Interviewer: The target is an integrase DNA-binding domain-containing protein from Alphaproteobacteria, possibly just one domain of it: MAQAKLTKRTLDALTAPETGQTFVWDTEIKGFGVRIGAAGTKTFVIQYMNTEGRIRRVKLGRFGVLTVDQARDLAKIKLGAVASGEDPAEDARRARNEMNVSELCEW

The starting design is a 92-residue minibinder: QDIDADIDVYKKDGGIYYTIYFDADYSDEEIKKYMRENRTQELDFLNEFVKALGLSKESLKALIKEFIKIIKYYEIVKNEDGSKSVTFKSKQ

This is the structural model for those sequences.
Amino acid sequence: MAQAKLTKRTLDALTAPETGQTFVWDTEIKGFGVRIGAAGTKTFVIQYMNTEGRIRRVKLGRFGVLTVDQARDLAKIKLGAVASGEDPAEDARRARNEMNVSELCEW
Amino acid sequence: QDIDADIDVYKKDGGIYYTIYFDADYSDEEIKKYMRENRTQELDFLNEFVKALGLSKESLKALIKEFIKIIKYYEIVKNEDGSKSVTFKSKQ
């Protein structure tokens, strides 16, 4: 997997693939990255393993809506929460679903 | 249009479940385009995830075979949260 320190300069230099998407992973924050699609859209992501051993990848936001620094700060917060036993992917799903408590109780 | 897809990968009952989630805004045709165009990238992630989950080379081969099979005949599932998903599963 490609790695680089994510900066405005490295994001601006990314070239879109002909098809599909590619990823570049930040060298400073493990699990923080950017994907670039064929239309040139650049989206910040986090990828992590939660405390249940599940591997998640979730979007943070688009480059241009978030600066690289804003995305890095957001990634630190969310990945720190994962280390504490939370799961940003479940929090986002719960917000969309008006999550019911019974799913949590089946643990 | 570029597609945002999230993933969820976990081990259960000796198998691995690999789910690709798409926001509700994407049509089935856009999801089919994603599946055609991102096959190599998703296979590279499968290899990484099998290693991270401590699974065997045989499990990787089984997942790749399911992935190739499902690309042609997969079901796009609409979830209660408005997202859509495609799931691959292997057994050991």

How does it sit?

Designer: Its first strand pairs with target Ile55 and Arg57, its N-terminal loop reaches the turn around target Ala39, and its first helix lies against the target's sheet. The site is rich in arginine. All structures and outcomes here are computed, not measured.

Interviewer: Should D2S with I3Y go into affinity maturation?

Designer: No, predicted binding drops sharply, and no reliable pose emerges. Binder Asp2 hydrogen-bonds to the target backbone from Ala38 to Thr41, while Ile3 only grazes target Gln21. Serine probably cannot hold that turn as a carboxylate does, though the bulky tyrosine may also interfere.

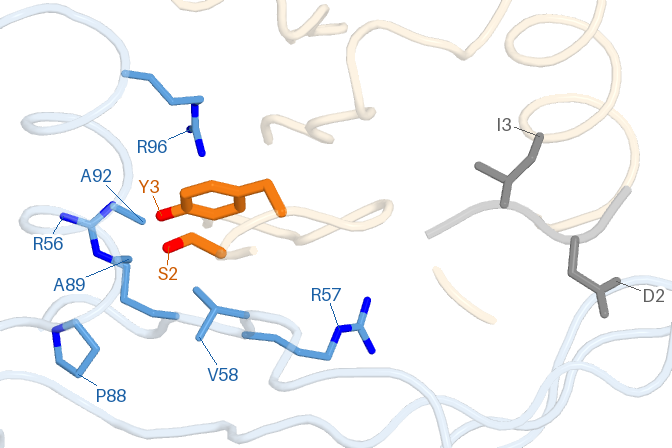
D2S and I3Y laid onto the earlier pose near target Arg56, Arg57 and Arg96, with old side chains gray, new ones orange and target residues blue. These views use one predicted model apiece and draw its polar contacts as dashes; the text counts only contacts that most of the models share.

Interviewer: I need a binder at least as good as the template, our best so far. Does D2V with D6Q qualify?

Designer: No, it is predicted to fall far short, again without a dependable pose. Valine's side chain cannot hydrogen-bond to the target's turn. Binder Asp6, which bonds to the backbone of target Lys59, also loses its charge, so either replacement could be responsible.

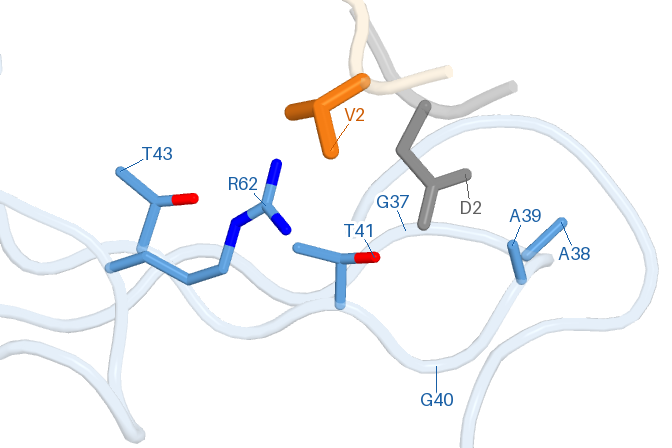
D2V beside target Gly37 through Thr41.

Interviewer: Estimate the effect of D4E with A5I.

Designer: It likely impairs binding. Binder Asp4 forms salt bridges with target Arg35 and Lys59; the longer glutamate keeps Arg35 but trades Lys59 for Arg62. Binder Ile5 retains alanine's backbone bond to Arg35. Binder Asp6 loses contact with target Arg57, so the loop may fit less comfortably.

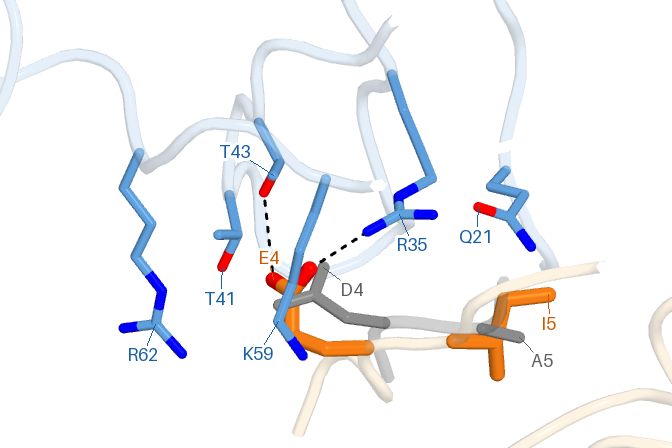
D4E and A5I near target Arg35, Lys59 and Arg62.

Interviewer: Is V9E with F45M worth taking forward?

Designer: No, the prediction is much worse, and the binder's placement becomes uncertain. Binder Val9 pairs with the backbone of target Ile55, and Phe45 rests against target Met1, Phe23, Trp25 and Arg57. Glutamate favors strands less than valine, and methionine lacks the flat ring; both could matter.

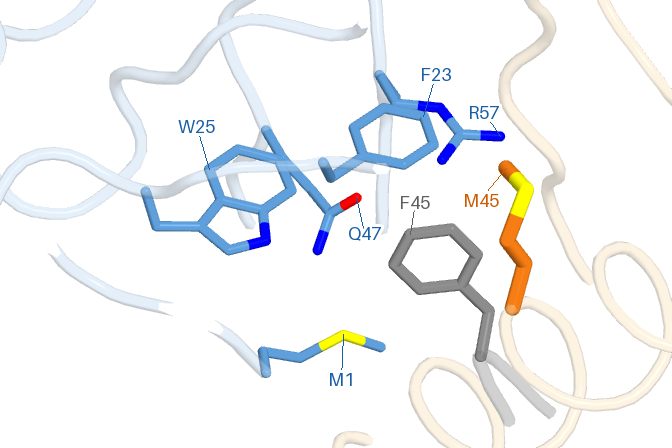
F45M laid onto the earlier pose near target Phe23, Trp25 and Arg57.

Interviewer: Does I3V with D8E at least match the template?

Designer: Yes, it is predicted to surpass it, and becomes the template. Binder Val3 grazes target Gln21 as isoleucine did. Binder Glu8 keeps the salt bridges to target Arg54 and Arg56, despite nearing the like-charged Glu90. Binder Asp4 settles against target Thr43 and lets go of Lys59. Glutamate's reach may help, but neither replacement is tested alone.

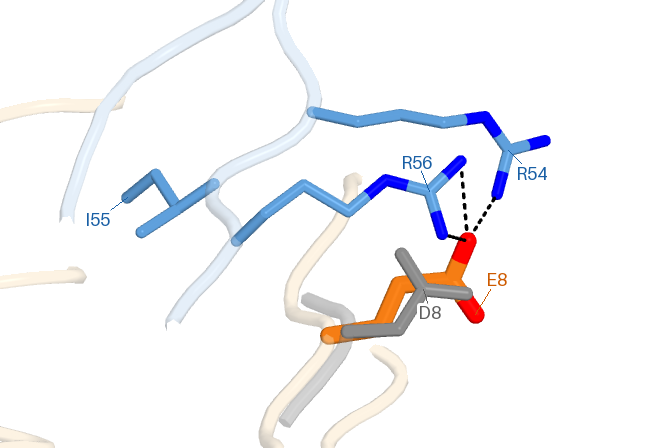
D8E beside target Arg54, Ile55 and Arg56.

Interviewer: What do you expect from D4A with V9A?

Designer: Likely a large loss. Binder Ala4 only touches target Lys59, giving up the salt bridges to Arg35 and Arg62 and the hydrogen bond to Thr43. Binder Ala9 keeps its strand pairing, though binder Leu53 leaves target Ile55. The missing carboxylate is the most obvious suspect.

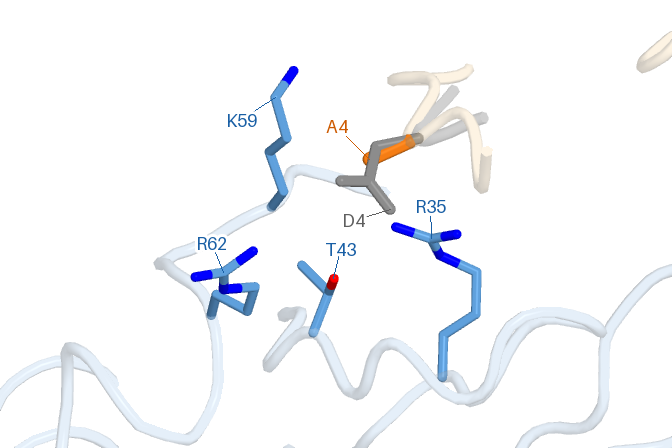
D4A among target Arg35, Thr43, Lys59 and Arg62.

Interviewer: Should E8D with L53V go into maturation?

Designer: No, it seems to undermine predicted binding. Binder Asp8 still pairs with target Arg54 and Arg56, and even adds Arg93. In the helix, binder Val53 touches target Met49, where the starting leucine met Ile55. Valine is shorter and less suited to helices, which may outweigh the added salt bridge.

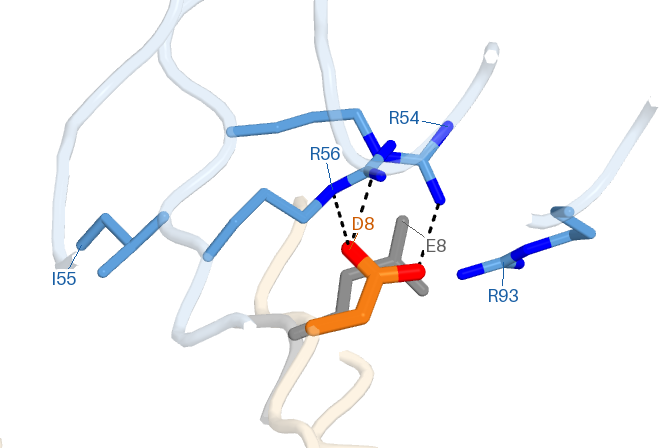
E8D near target Arg54, Arg56 and Arg93.

Interviewer: Does E8V with E48Y clear the bar?

Designer: No, it is predicted to miss by a wide margin. Binder Val8 lies against target Arg56 but cannot form salt bridges. Binder Tyr48 only brushes target Gln47, where glutamate contacted Met1, and the helix loses touch with target Phe23. Removing acids probably costs attraction to this basic surface.

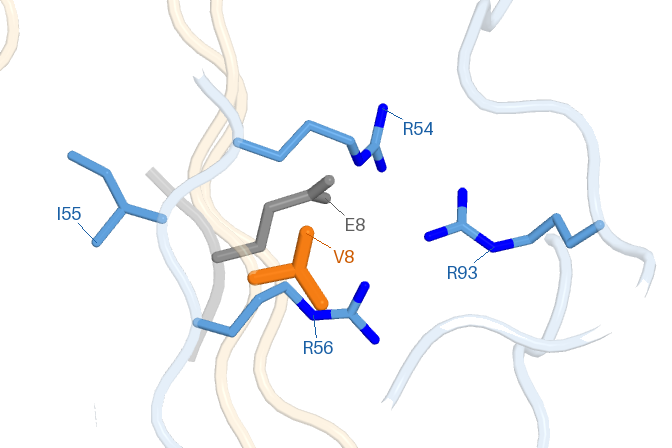
E8V near target Arg54, Arg56 and Arg93.

Interviewer: Does Y10I with E37Q improve, impair or maintain binding?

Designer: It likely impairs it greatly. Binder Ile10 still meets target Arg54, and binder residue 37 remains peripheral, near target Gly20. Binder Asp4 loses its close fit against target Arg35. Tyrosine's ring may suit arginine's flat guanidinium group better, but the contacts hardly explain so large a drop.

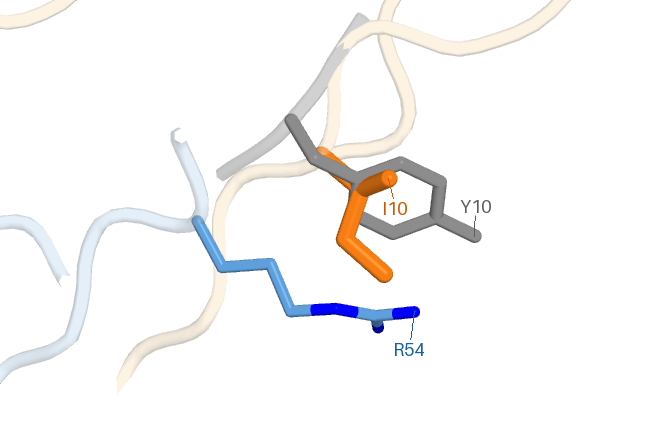
Y10I beside target Arg54.

Interviewer: Would you carry K11A with R39I forward?

Designer: Yes, predicted binding improves, so this becomes the template, retaining I3V and D8E. Neither binder position contacts the target steadily, before or after. Shedding positive charge may reduce repulsion from the target's arginines, or the binder's fold may benefit; the contacts cannot tell us.

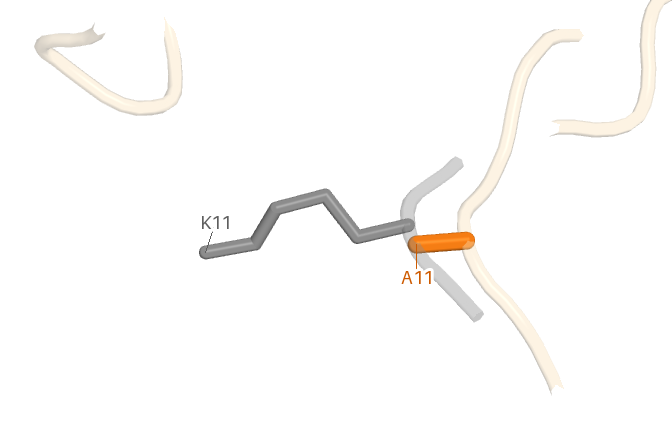
K11A, with no target residue close enough to draw.

Interviewer: Is E48K with E80R at least as good as that template?

Designer: No, it is predicted to fall short. Binder Lys48 touches target Met1 instead of hydrogen-bonding to Gln47. Binder Arg80 skims target Ala95 through Met99, where glutamate had no steady contact. The pose shifts, and binder Asp81 loses its salt bridge to target Arg96. Both charge reversals plausibly clash with a positive surface.

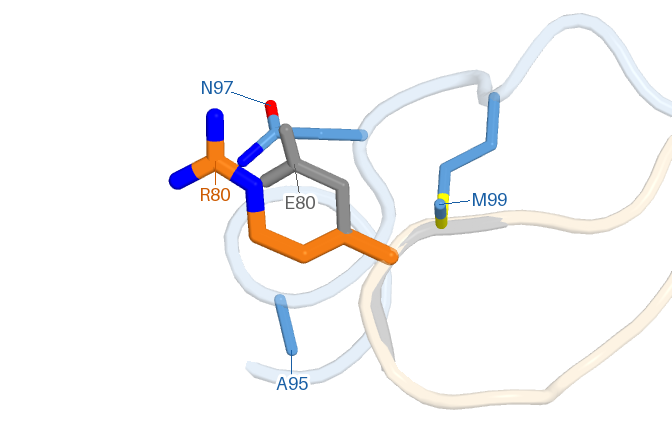
E80R near target Ala95, Asn97 and Met99, with the old binder laid onto the new pose.

Interviewer: Estimate V9A with S83T.

Designer: Binding likely weakens. Binder Ala9 preserves the backbone bond to target Ile55, and binder residue 83 has no steady target contact either way. Binder Gln41 stops resting against target Gln21. Alanine may support the strand less well than branched valine, though threonine could contribute.

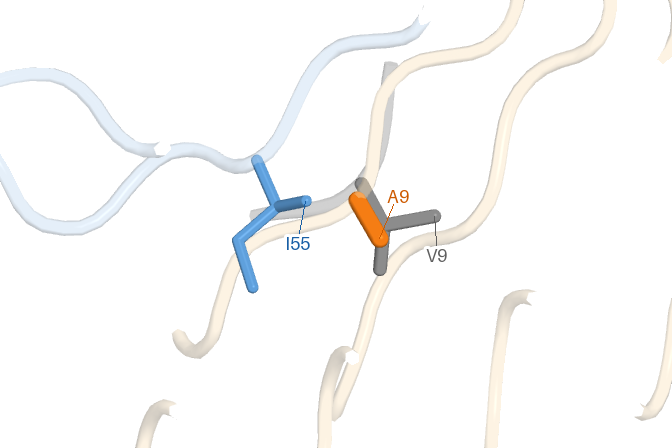
V9A beside target Ile55.

Interviewer: Should I7V with F45Y advance?

Designer: No, it is expected to weaken binding. Binder Val7 keeps isoleucine's contacts with target Arg57. Binder Phe45 now lies against target Gln47, Ile55, Arg56 and Arg57, whereas tyrosine contacts Phe23 instead. The added hydroxyl may not fit that spot, and the smaller valine may also cover less.

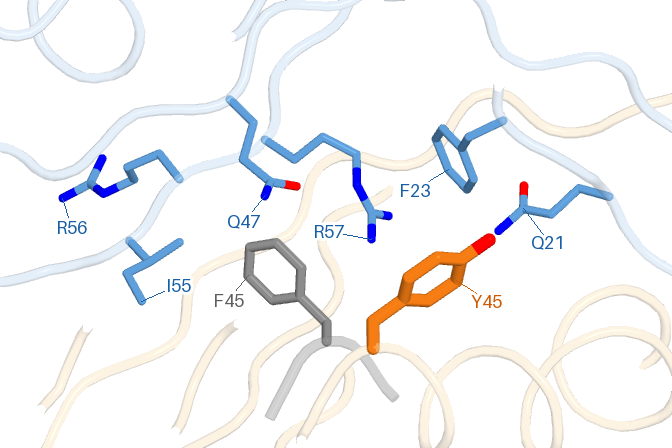
F45Y among target Phe23, Gln47, Ile55 and Arg57.

Interviewer: Does E8Y with D81T hold level with the template?

Designer: No, the prediction is far below it. Binder Tyr8 touches target Arg56, Ala89 and Arg93 but forfeits the salt bridges to Arg54 and Arg56. Binder Thr81 swaps a salt bridge with target Arg96 for a hydrogen bond to Glu98. New neutral contacts apparently cannot replace the charge pairs.

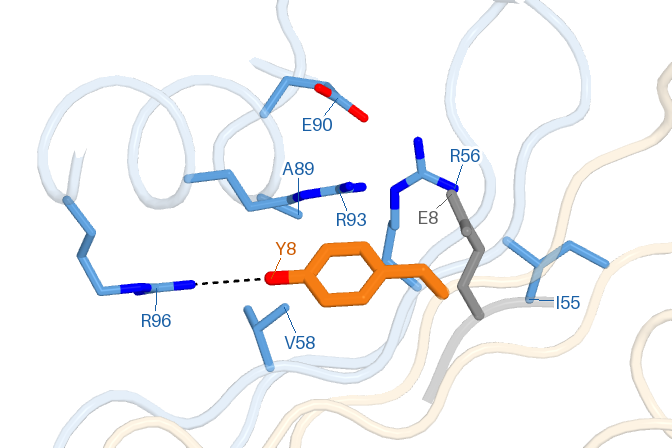
E8Y near target Arg56, Ala89 and Arg93.

Interviewer: Which way does V9A with Q41D move binding?

Designer: Likely down. Binder Ala9 still pairs with target Ile55, and binder Asp41 keeps glutamine's contacts with target Gln21, so the contacts offer no explanation. Alanine in a strand and aspartate in a helix could each make the binder less stable.

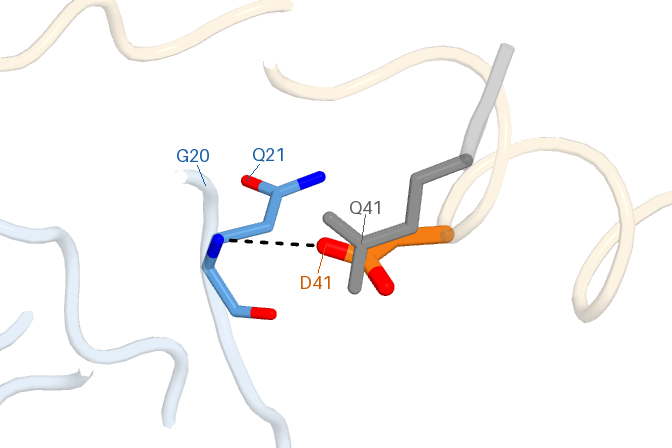
Q41D beside target Gly20 and Gln21.

Interviewer: Does I7E with K72E belong in the maturation round?

Designer: No, predicted binding suffers. Binder Glu7 keeps the strand pairing and exchanges nonpolar contact with target Arg57 for a salt bridge, but binder Glu42 loses its own bridge to that arginine. The acids may be competing. Binder residue 72 has no steady target contact. Extra negative charge is evidently not enough.

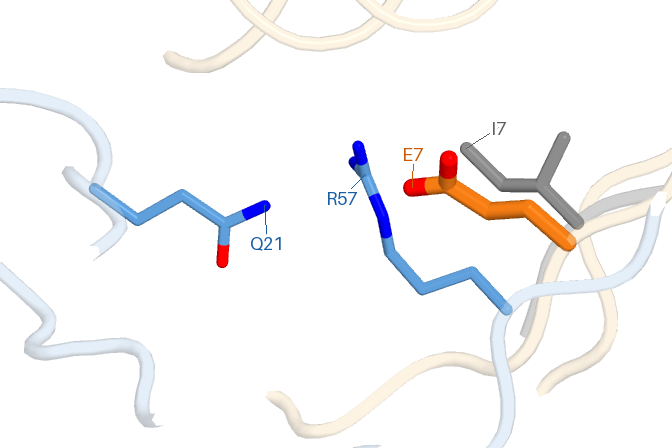
I7E near target Gln21 and Arg57.

Interviewer: Does E37Q with Q41Y meet the template's standard?

Designer: No, it is predicted to be much weaker. Binder residue 37 still just brushes target Gly20. Binder Tyr41 leans on Gly20 and loses glutamine's hydrogen bond to the target Gln21 backbone. That could matter, but E37Q also appeared in an earlier large drop, so its lost charge may count too.

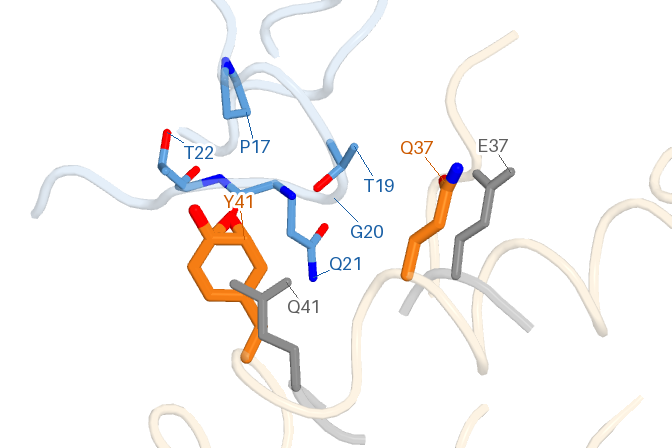
Q41Y and E37Q near target Thr19, Gly20 and Gln21.

Interviewer: Estimate Q1L with E48W.

Designer: It likely impairs binding. Binder residue 1 only grazes target Ala39 in either form. Binder Trp48 lies against target Gln47 but loses glutamate's hydrogen bond to it. A large ring seems a poor substitute for an acid here.

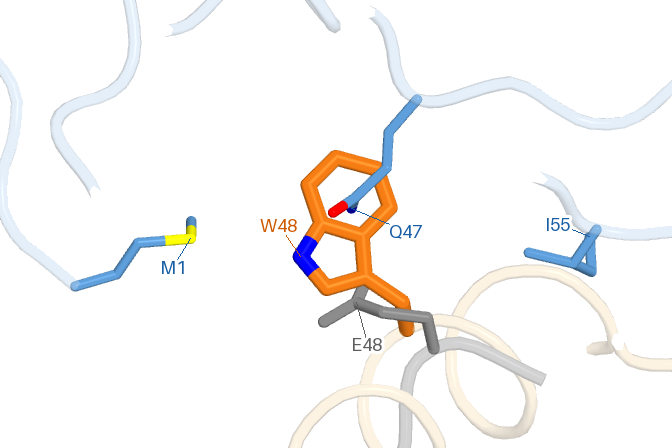
E48W near target Met1, Gln47 and Ile55.

Interviewer: Which design is best overall?

Designer: The template carrying I3V, D8E, K11A and R39I. It has a confidently modelled interface and is predicted to bind far better than the start: QDVDADIEVYAKDGGIYYTIYFDADYSDEEIKKYMRENITQELDFLNEFVKALGLSKESLKALIKEFIKIIKYYEIVKNEDGSKSVTFKSKQ

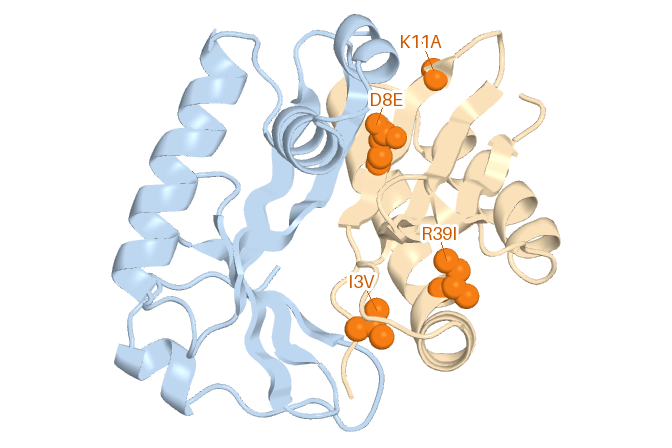
The final complex, with the target pale blue, the binder pale orange and side chains differing from the start as orange spheres.

Interviewer: What does this target want from a binder?

Designer: The predictions favor a strand paired with target Ile55 and Arg57, surrounded by well-placed acids. Binder Asp2 holds the Ala38 to Thr41 turn, Asp4 meets target Arg35 and Arg62, and Asp6 bonds to the target Lys59 backbone. Binder Glu8 spans target Arg54 and Arg56, Glu42 meets target Arg57, and Asp81 meets target Arg96.

They also favor branched, nonpolar Ile7 and Val9 in the binder's strand, aromatic Tyr10 against target Arg54, and Phe45 over the target's sheet. Binder Gln41 and Glu48 supply hydrogen bonds to target Gln21 and Gln47. Since replacements come in pairs, individual preferences remain inferences. The predictions argue against neutralizing the interface acids, adding positive charge, crowding another acid onto target Arg57, or trading polar contacts for bulky rings.